Designing a minibinder for a Geminicoccus response regulator

The binder covers a patch of a Geminicoccus response regulator made up of a helical face, a nearby strand and adjoining loops, where two phenylalanines sit among acidic and aliphatic side chains. All structures and outcomes here are computed, and none of these binders has been made or measured.

Target sequence: MAIERRSAPLRGRRILVAEDDFFAADDIVQALERAGAEVVGPASDLRQANQIARSGAIDGAILDVNLMGQLSFPVADTLAEHGVPFLFATGYDPAVLPYTYRDVPCFTKPVPAHAIVAAMAAARPLQAAH

Starting binder, 66 residues: SASVRRLRAYRGVIRSQRSLADLRRIRAYLREVLAEVEASPDGTEEDIAELRSLIALVEEAIRARQ

The predicted pose of the binder on its target:
């Protein structure tokens, strides 16, 4: 089995992780790095996450729905405006995604490493025709 | 070393932790990583210094809550 030749499905990707819990962040970061990504962050609050989302320095993102007690949807809005694909992670807090983001993948934490990597690999940066 | 250098990015997350119990769990984890790096023939002085710096940050955060 040639596992090593396919062990970097996220090579060349620069992925924001917006997560305020140390171990949840570390789990996600390790999974992404094992898949070959460069991780930006982890960003622990909305201000930091939004600054990175505006920067043009990322081509993917994983957002906690609740970041330091605030909903991360303003960051999701910024990412959508910049054509950056993203997905949500959520704890046990029940969060109802806005209708706008109904088709965005949303995982319950702890997030299985293979699932998050597969979703990010399938999500390619879209053309920024806007 | 790449793994330890990555932990440097967690300073913001450590500073934002509000739970004393979580800070103690992070401290215990970082101490375990430090012990592994110190025992490893591949452990570098740079990695050890970085881990000690992160532990000091966590300890400062614990003191601030006591």
């Amino acid at each position: 089995m040639a596992i090593e030749r396919r062990s970097a499905p996220l090579r060349g990707r620069r992925i924001l992780v917006a997560e305020d819990d140390f171990f949840a962040a570390d789990d996600i970061v390790q999974a992404l790095e094992r898949a070959g990504a460069e991780v930006v962050g982890p960003a622990s609050d909305l201000r930091q996450a939004n600054q990175i989302a505006r920067s043009g320095a990322i081509d993917g993102a994983i957002l906690d729905v609740n970041l330091m007690g605030q909903l991360s949807f303003p960051v999701a809005d910024t990412l959508a405006e910049h054509g950056v694909p993203f997905l949500f992670a959520t704890g046990y807090d029940p969060a109802v995604l806005p209708y706008t983001y109904r088709d965005v993948p949303c995982f319950t934490k702890p997030v299985p490493a293979h699932a998050i990597v597969a979703a990010m690999a399938a999500a390619r940066p879209l053309q920024a025709a806007h | 070393s790449a793994s330890v250098r990555r932990l440097r990015a967690y300073r913001g997350v450590i500073r934002s932790q509000r739970s004393l119990a979580d800070l103690r769990r992070i401290r215990a984890y970082l101490r375990e990583v430090l012990a592994e790096v110190e025992a490893s023939p591949d452990g570098t002085e740079e990695d050890i210094a970085e881990l000690r710096s992160l532990i000091a940050l966590v300890e400062e955060a614990i003191r601030a809550r006591q």

The binder meets the target with its first helix (Arg6, Tyr10, Val13, Ile14, Ser16), a loop (Gln17) and its second helix (Arg25, Ile26, Tyr29). Each mutant is built from and compared with the reference, the best design so far, initially the starting binder.

Q: Binder Tyr10 lies against target Phe22, Ala25, Asp26 and Pro42 and hydrogen-bonds to Asp26, while Gln17 bonds to the backbone of target Asp20. What happens with Tyr10 to His and Gln17 to Leu?

A: Predicted affinity decreases sharply, and the model finds no reliable placement. A smaller ring and a lost amide could each be responsible.

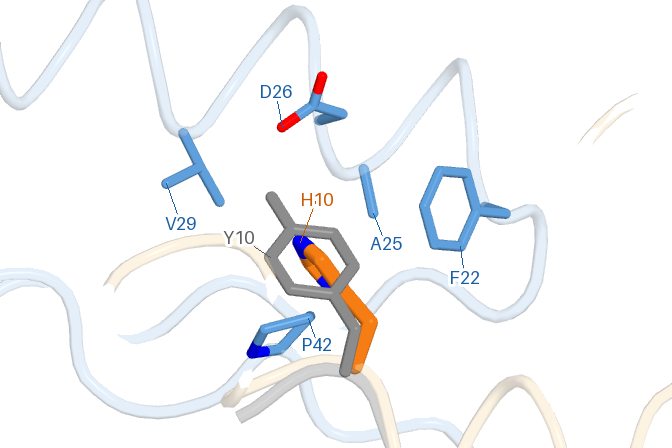
Tyr10 to His overlaid on the reference pose, with the old side chain gray, the new one orange and target residues, including Phe22 and Asp26, blue. Here and below, any dashes link polar atoms that lie close in one sampled model; the discussion ignores those that don't recur across predictions.

Q: Binder Arg18 has no stable target contact, and Tyr29 rests on target Phe22 and Phe23. How do Tyr10 to Asn, Arg18 to Leu and Tyr29 to Phe fare together?

A: The mutant scores far below the reference and cannot be placed with confidence. Losing the ring at position 10 is a plausible cause, though not isolated.

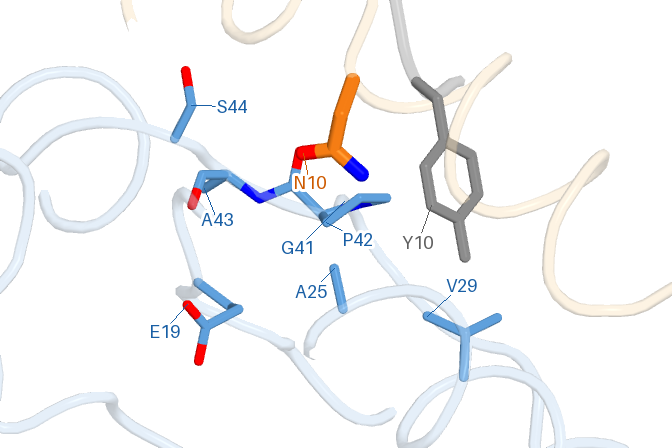
Tyr10 to Asn overlaid on the reference pose, near target Ala25, Val29 and Pro42.

Q: Binder Ala9, in the first helix, only grazes target Gly41 and Pro42. What does Ala9 to Arg do?

A: Predicted affinity increases, and this mutant becomes the reference. Arg9 forms a salt bridge with target Glu33. Binder Arg6 gives up its bonds to target Glu33 and Val39, pairing with Asp26 and touching Gln30 instead. Engaging two acidic residues probably explains the gain.

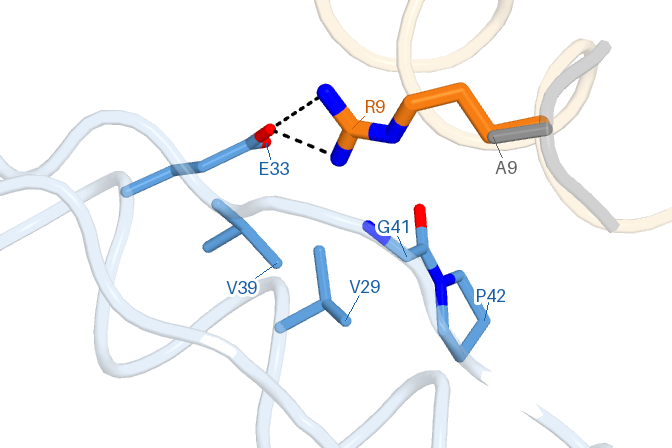
Ala9 to Arg, with target Glu33, Gly41 and Pro42.

Q: Binder Tyr10 still hydrogen-bonds to target Asp26, Ser16 touches target Met68, and Arg25 now just brushes target Phe23. What follows from Tyr10 to Phe, Ser16 to Ala and Arg25 to Gln?

A: By the model, this mutant is more likely to bind, and all three changes are kept. Phe10 sits among target Phe22, Ala25, Asp26, Val29 and Pro42, while the other two positions keep their partners. The tyrosine's hydrogen bond appears dispensable, and shedding hydroxyls may suit these largely nonpolar spots.

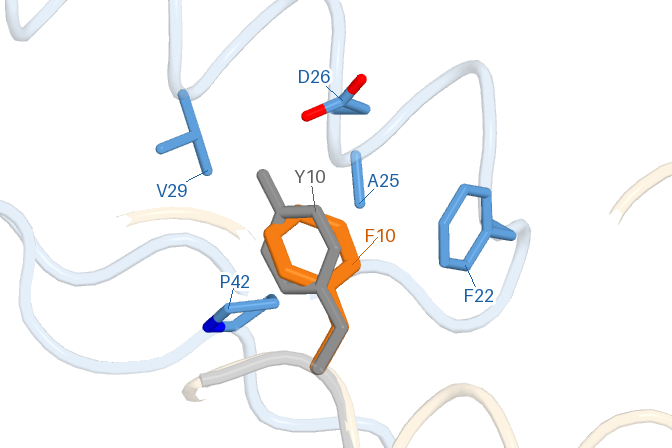
Tyr10 to Phe, with target Phe22, Ala25, Asp26, Val29 and Pro42.

Q: Binder Ile14 presses against target Phe22. What is the effect of Ile14 to Asn?

A: It scores far below the reference, with no dependable pose. A polar amide is presumably a poor substitute for hydrocarbon against the aromatic ring.

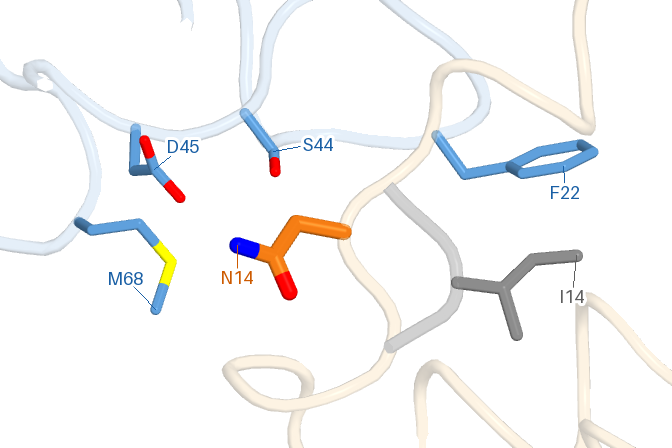
Ile14 to Asn overlaid on the reference pose, near target Phe22 and Met68.

Q: Binder Gln17 hydrogen-bonds to the backbone of target Asp20. How does Gln17 to Leu fare alone?

A: Predicted affinity decreases greatly, and the placement becomes uncertain. Leucine is similar in size, but its side chain cannot hydrogen-bond, suggesting that this bond anchors the loop. This change may also have been enough to sink the first mutant.

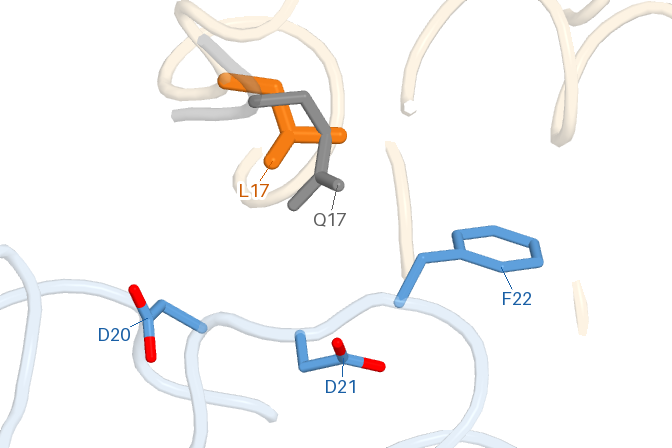
Gln17 to Leu, with target Asp20, Asp21 and Phe22.

Q: Binder Leu7 skims target Phe22 and Asp26, Arg9 bonds to target Glu33 and the Gly41 backbone, and Ile26 covers target Phe22 and Phe23. What about Leu7 to Glu, Arg9 to Ser and Ile26 to Phe?

A: The mutant is far less likely to bind, by the model, which settles on no clear pose. A lost salt bridge, a negative charge near target Asp26 and crowding at position 26 could all contribute.

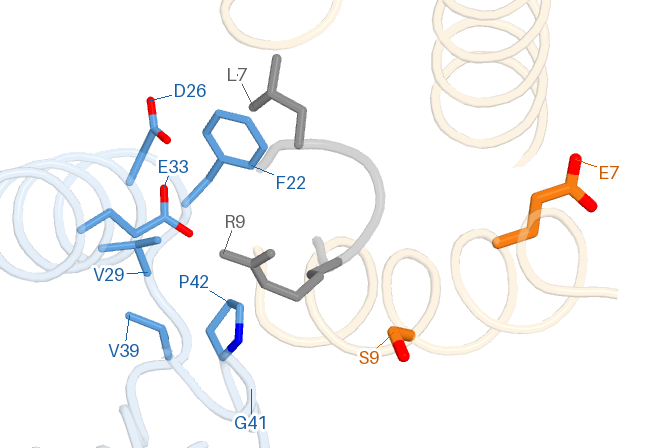
Arg9 to Ser and Leu7 to Glu overlaid on the reference pose, near target Phe22, Asp26 and Glu33.

Q: Binder Arg6 pairs with target Asp26 and lies along Val29 and Gln30. What comes of Arg6 to Lys?

A: Predicted affinity decreases steeply. Lys6 pairs with target Glu33 instead, and new contacts from binder Val13 to target Asp20 and Asp21 do not compensate. Charge alone seems insufficient, and arginine's longer reach and broad tip may be needed to engage Asp26.

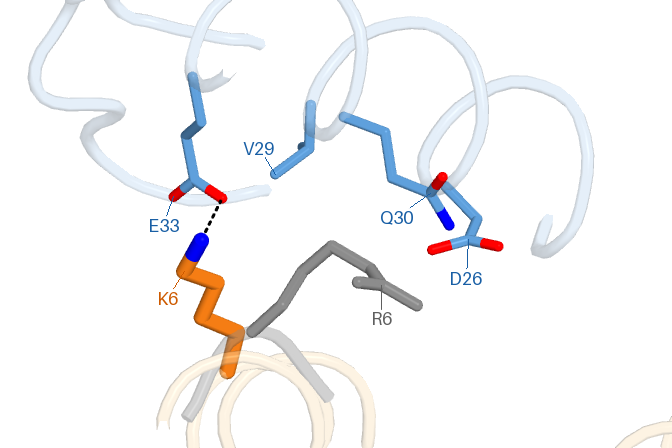
Arg6 to Lys, with target Asp26, Val29, Gln30 and Glu33.

Q: Binder Arg6, Ala16 and Gln17 contact target Asp26, Met68 and Asp20, respectively. What happens with Arg6 to Ile, Ala16 to Met and Gln17 to Tyr?

A: The mutant scores far below the reference. It adopts a different pose, with Ile6 on target Val111, Tyr17 on target Ala122 and Met16 lacking a steady partner. Removing two polar anchors probably undoes the original fit.

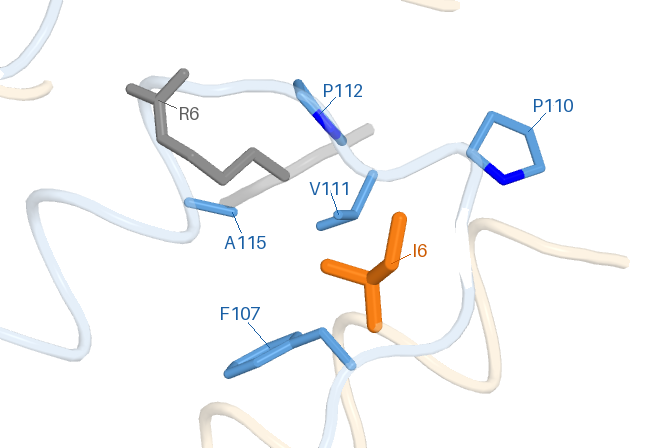
Arg6 to Ile, with the reference binder overlaid on the mutant's pose, near target Phe107, Val111 and Pro112.

Q: The backbone of binder Gly12 hydrogen-bonds to target Ser44, and Gln25 lightly touches target Phe23. What do Gly12 to Asn and Gln25 to Arg do?

A: Predicted affinity is about unchanged, so the reference stays. Asn12 only brushes target Ser44 and Gln48, while Arg25 lies against Phe23. The effects may be small or may cancel.

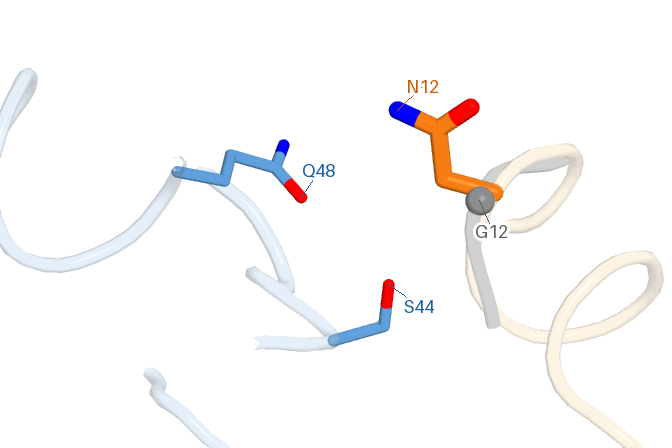
Gly12 to Asn, with target Ser44 and Gln48.

Q: Binder Arg9 bonds to target Glu33 and Gly41, and Ala16 rests on target Met68. How do Arg9 to Leu and Ala16 to Trp fare?

A: By the model, binding becomes much less likely. Both new side chains make only glancing contacts, and binder Tyr29 loses a hydrogen bond it had formed with target Asp26. The missing salt bridge is a likely cause, though tryptophan may also fit poorly.

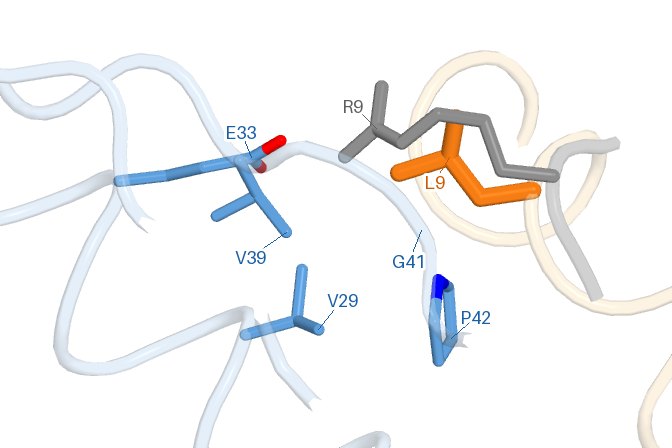
Arg9 to Leu, with target Val29, Glu33, Gly41 and Pro42.

Q: With binder Gln25 at the edge of target Phe23, what does Gln25 to Arg do alone?

A: It scores about level with the reference and is not kept. Arg25 makes fuller contact with Phe23, apparently to little benefit, which suggests that Gly12 to Asn is also nearly neutral.

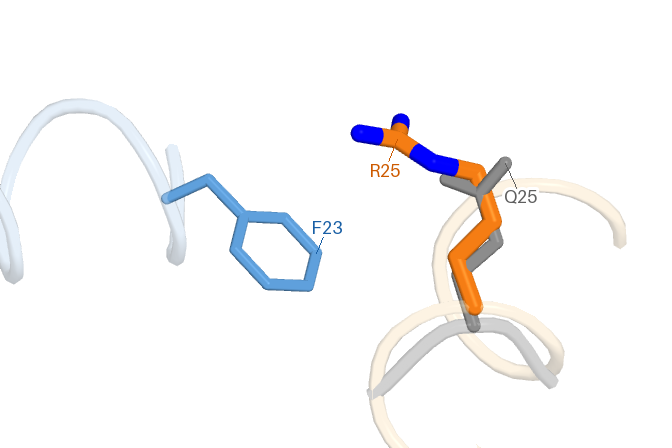
Gln25 to Arg, with target Phe23.

Q: In the binder's second helix, Leu20 has no lasting target contact and Ile26 sits on target Phe22 and Phe23. What follows from Leu20 to Ala and Ile26 to Val?

A: Predicted affinity increases, and both changes enter the reference. Val26 holds both rings, and Ala20 stays off the interface. Binder Gln17 now also touches target Phe22 and bonds to its backbone, while binder Asp22 no longer sits near the like-charged target Asp21. The smaller side chains may let the binder settle better, though neither can be credited alone.

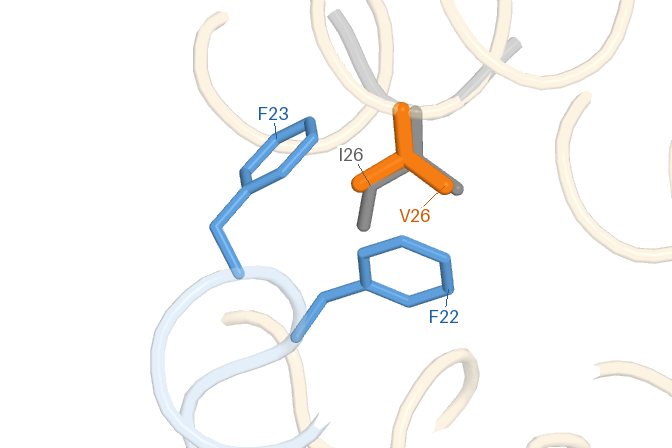
Ile26 to Val, with target Phe22 and Phe23.

Q: Binder Ala16 contacts target Met68, and Leu30 grazes target Phe22. What about Ala16 to Gly and Leu30 to Ile?

A: The mutant scores below the reference. Gly16 hardly reaches Met68, Ile30 has no steady contact, and binder Arg9 shifts its hydrogen bond from the backbone of target Val39 to that of Gly41. Glycine may cost both packing and helix stability.

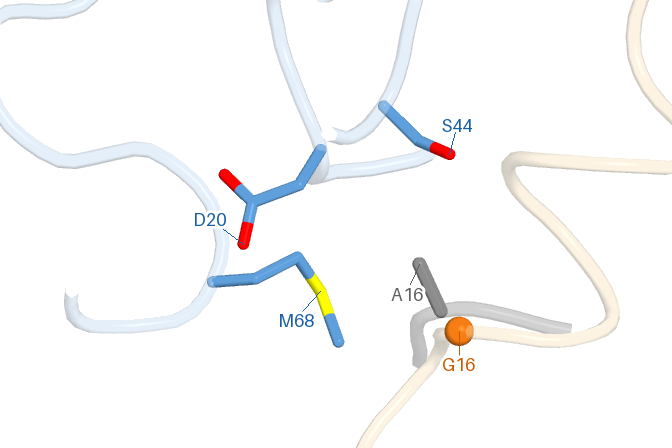
Ala16 to Gly, with target Asp20, Ser44 and Met68.

Q: Binder Phe10 nestles between the target helix and Pro42, while loop residue Arg18 skims target Asp20, Met68 and Gly69. What comes of Phe10 to Trp and Arg18 to Lys?

A: Predicted affinity decreases sharply. Trp10 keeps the same neighbors and Lys18 brushes only Asp20, but binder Arg6 loses target Asp26, Val29 and Gln30. The larger ring probably displaces that arginine.

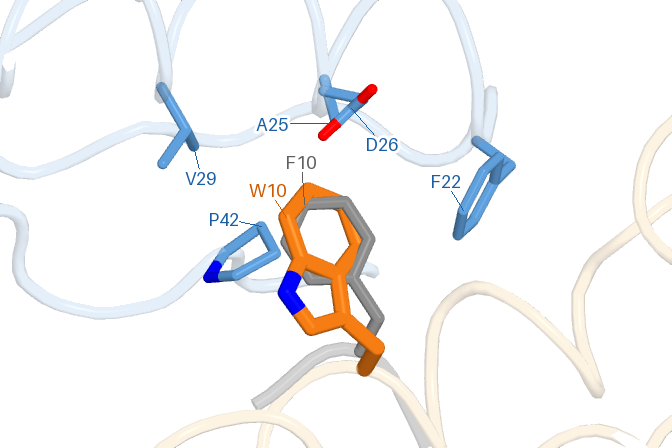
Phe10 to Trp, with target Phe22, Asp26, Val29 and Pro42.

Q: Binder Arg9 bonds to target Glu33 and the Val39 backbone, Gln25 now rests on target Phe23, and Leu30 just reaches target Phe22. How do Arg9 to Gln, Gln25 to Arg and Leu30 to Arg fare?

A: The mutant scores far below the reference, with no trustworthy placement. Since Gln25 to Arg is neutral in the previous reference, suspicion falls on the lost salt bridge or the new charge at position 30.

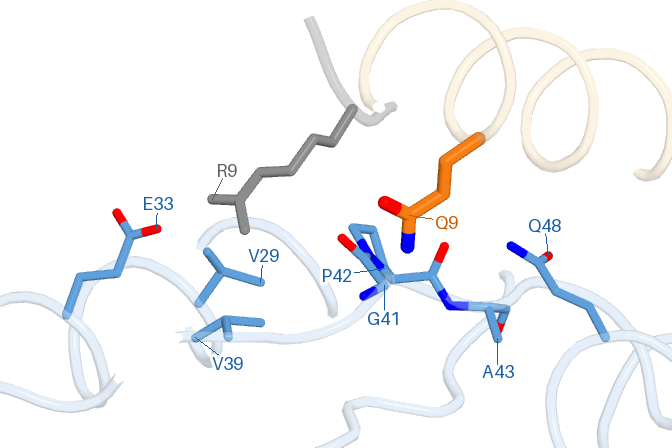
Arg9 to Gln overlaid on the reference pose, near target Glu33, Val39 and Gly41.

Q: Binder Arg6 pairs with target Asp26, Gln17 bonds to the backbone of target Asp20 and Phe22, and Gln25 meets target Phe23. What happens with Arg6 to Tyr, Gln17 to Leu and Gln25 to Asn?

A: Binding is far less likely, by the model, and no convincing pose emerges. Gln17 to Leu is already costly alone, and removing Arg6 probably adds to the damage.

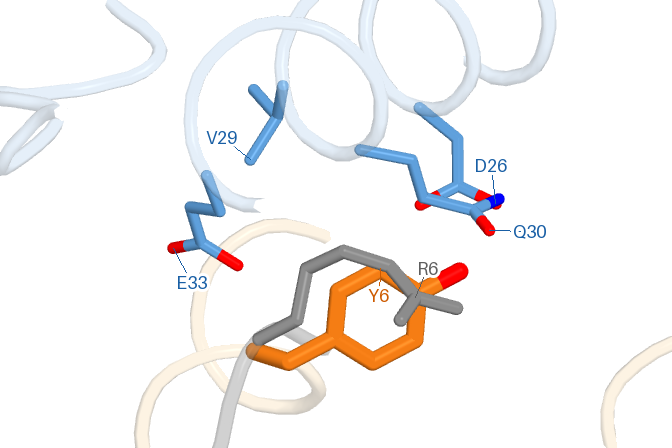
Arg6 to Tyr overlaid on the reference pose, near target Asp26, Val29, Gln30 and Glu33.

The best design is the mutant that adds Leu20 to Ala and Ile26 to Val to the earlier Ala9 to Arg, Tyr10 to Phe, Ser16 to Ala and Arg25 to Gln. It scores far above the start, with a confidently predicted interface.

Final sequence: SASVRRLRRFRGVIRAQRSAADLRQVRAYLREVLAEVEASPDGTEEDIAELRSLIALVEEAIRARQ

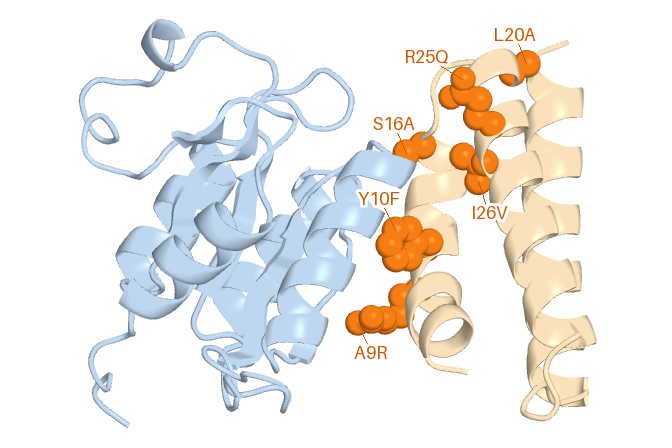
The final complex, with the target pale blue, the binder pale orange and side chains that differ from the start as orange spheres.

The predictions favor a nonpolar cover for target Phe22, supplied by binder Leu7, Phe10, Val13, Ile14, Val26 and Tyr29, with the last two also covering target Phe23. Modest sizes appear to fit best: phenylalanine at 10, valine at 26 and alanine at 16 against target Met68, although each arrives alongside other changes. Around this core, they favor arginines at binder positions 6 and 9 for target Asp26 and Glu33, and glutamine at 17 to hydrogen-bond to the target backbone. Binder positions 12 and 25 tolerate the alternatives tried.

The clearest things to avoid in the binder are lysine at 6, asparagine at 14 and leucine at 17. Combined changes also argue, less directly, against removing the charge at 9, placing tryptophan at 10 or 16, or trimming 16 to glycine.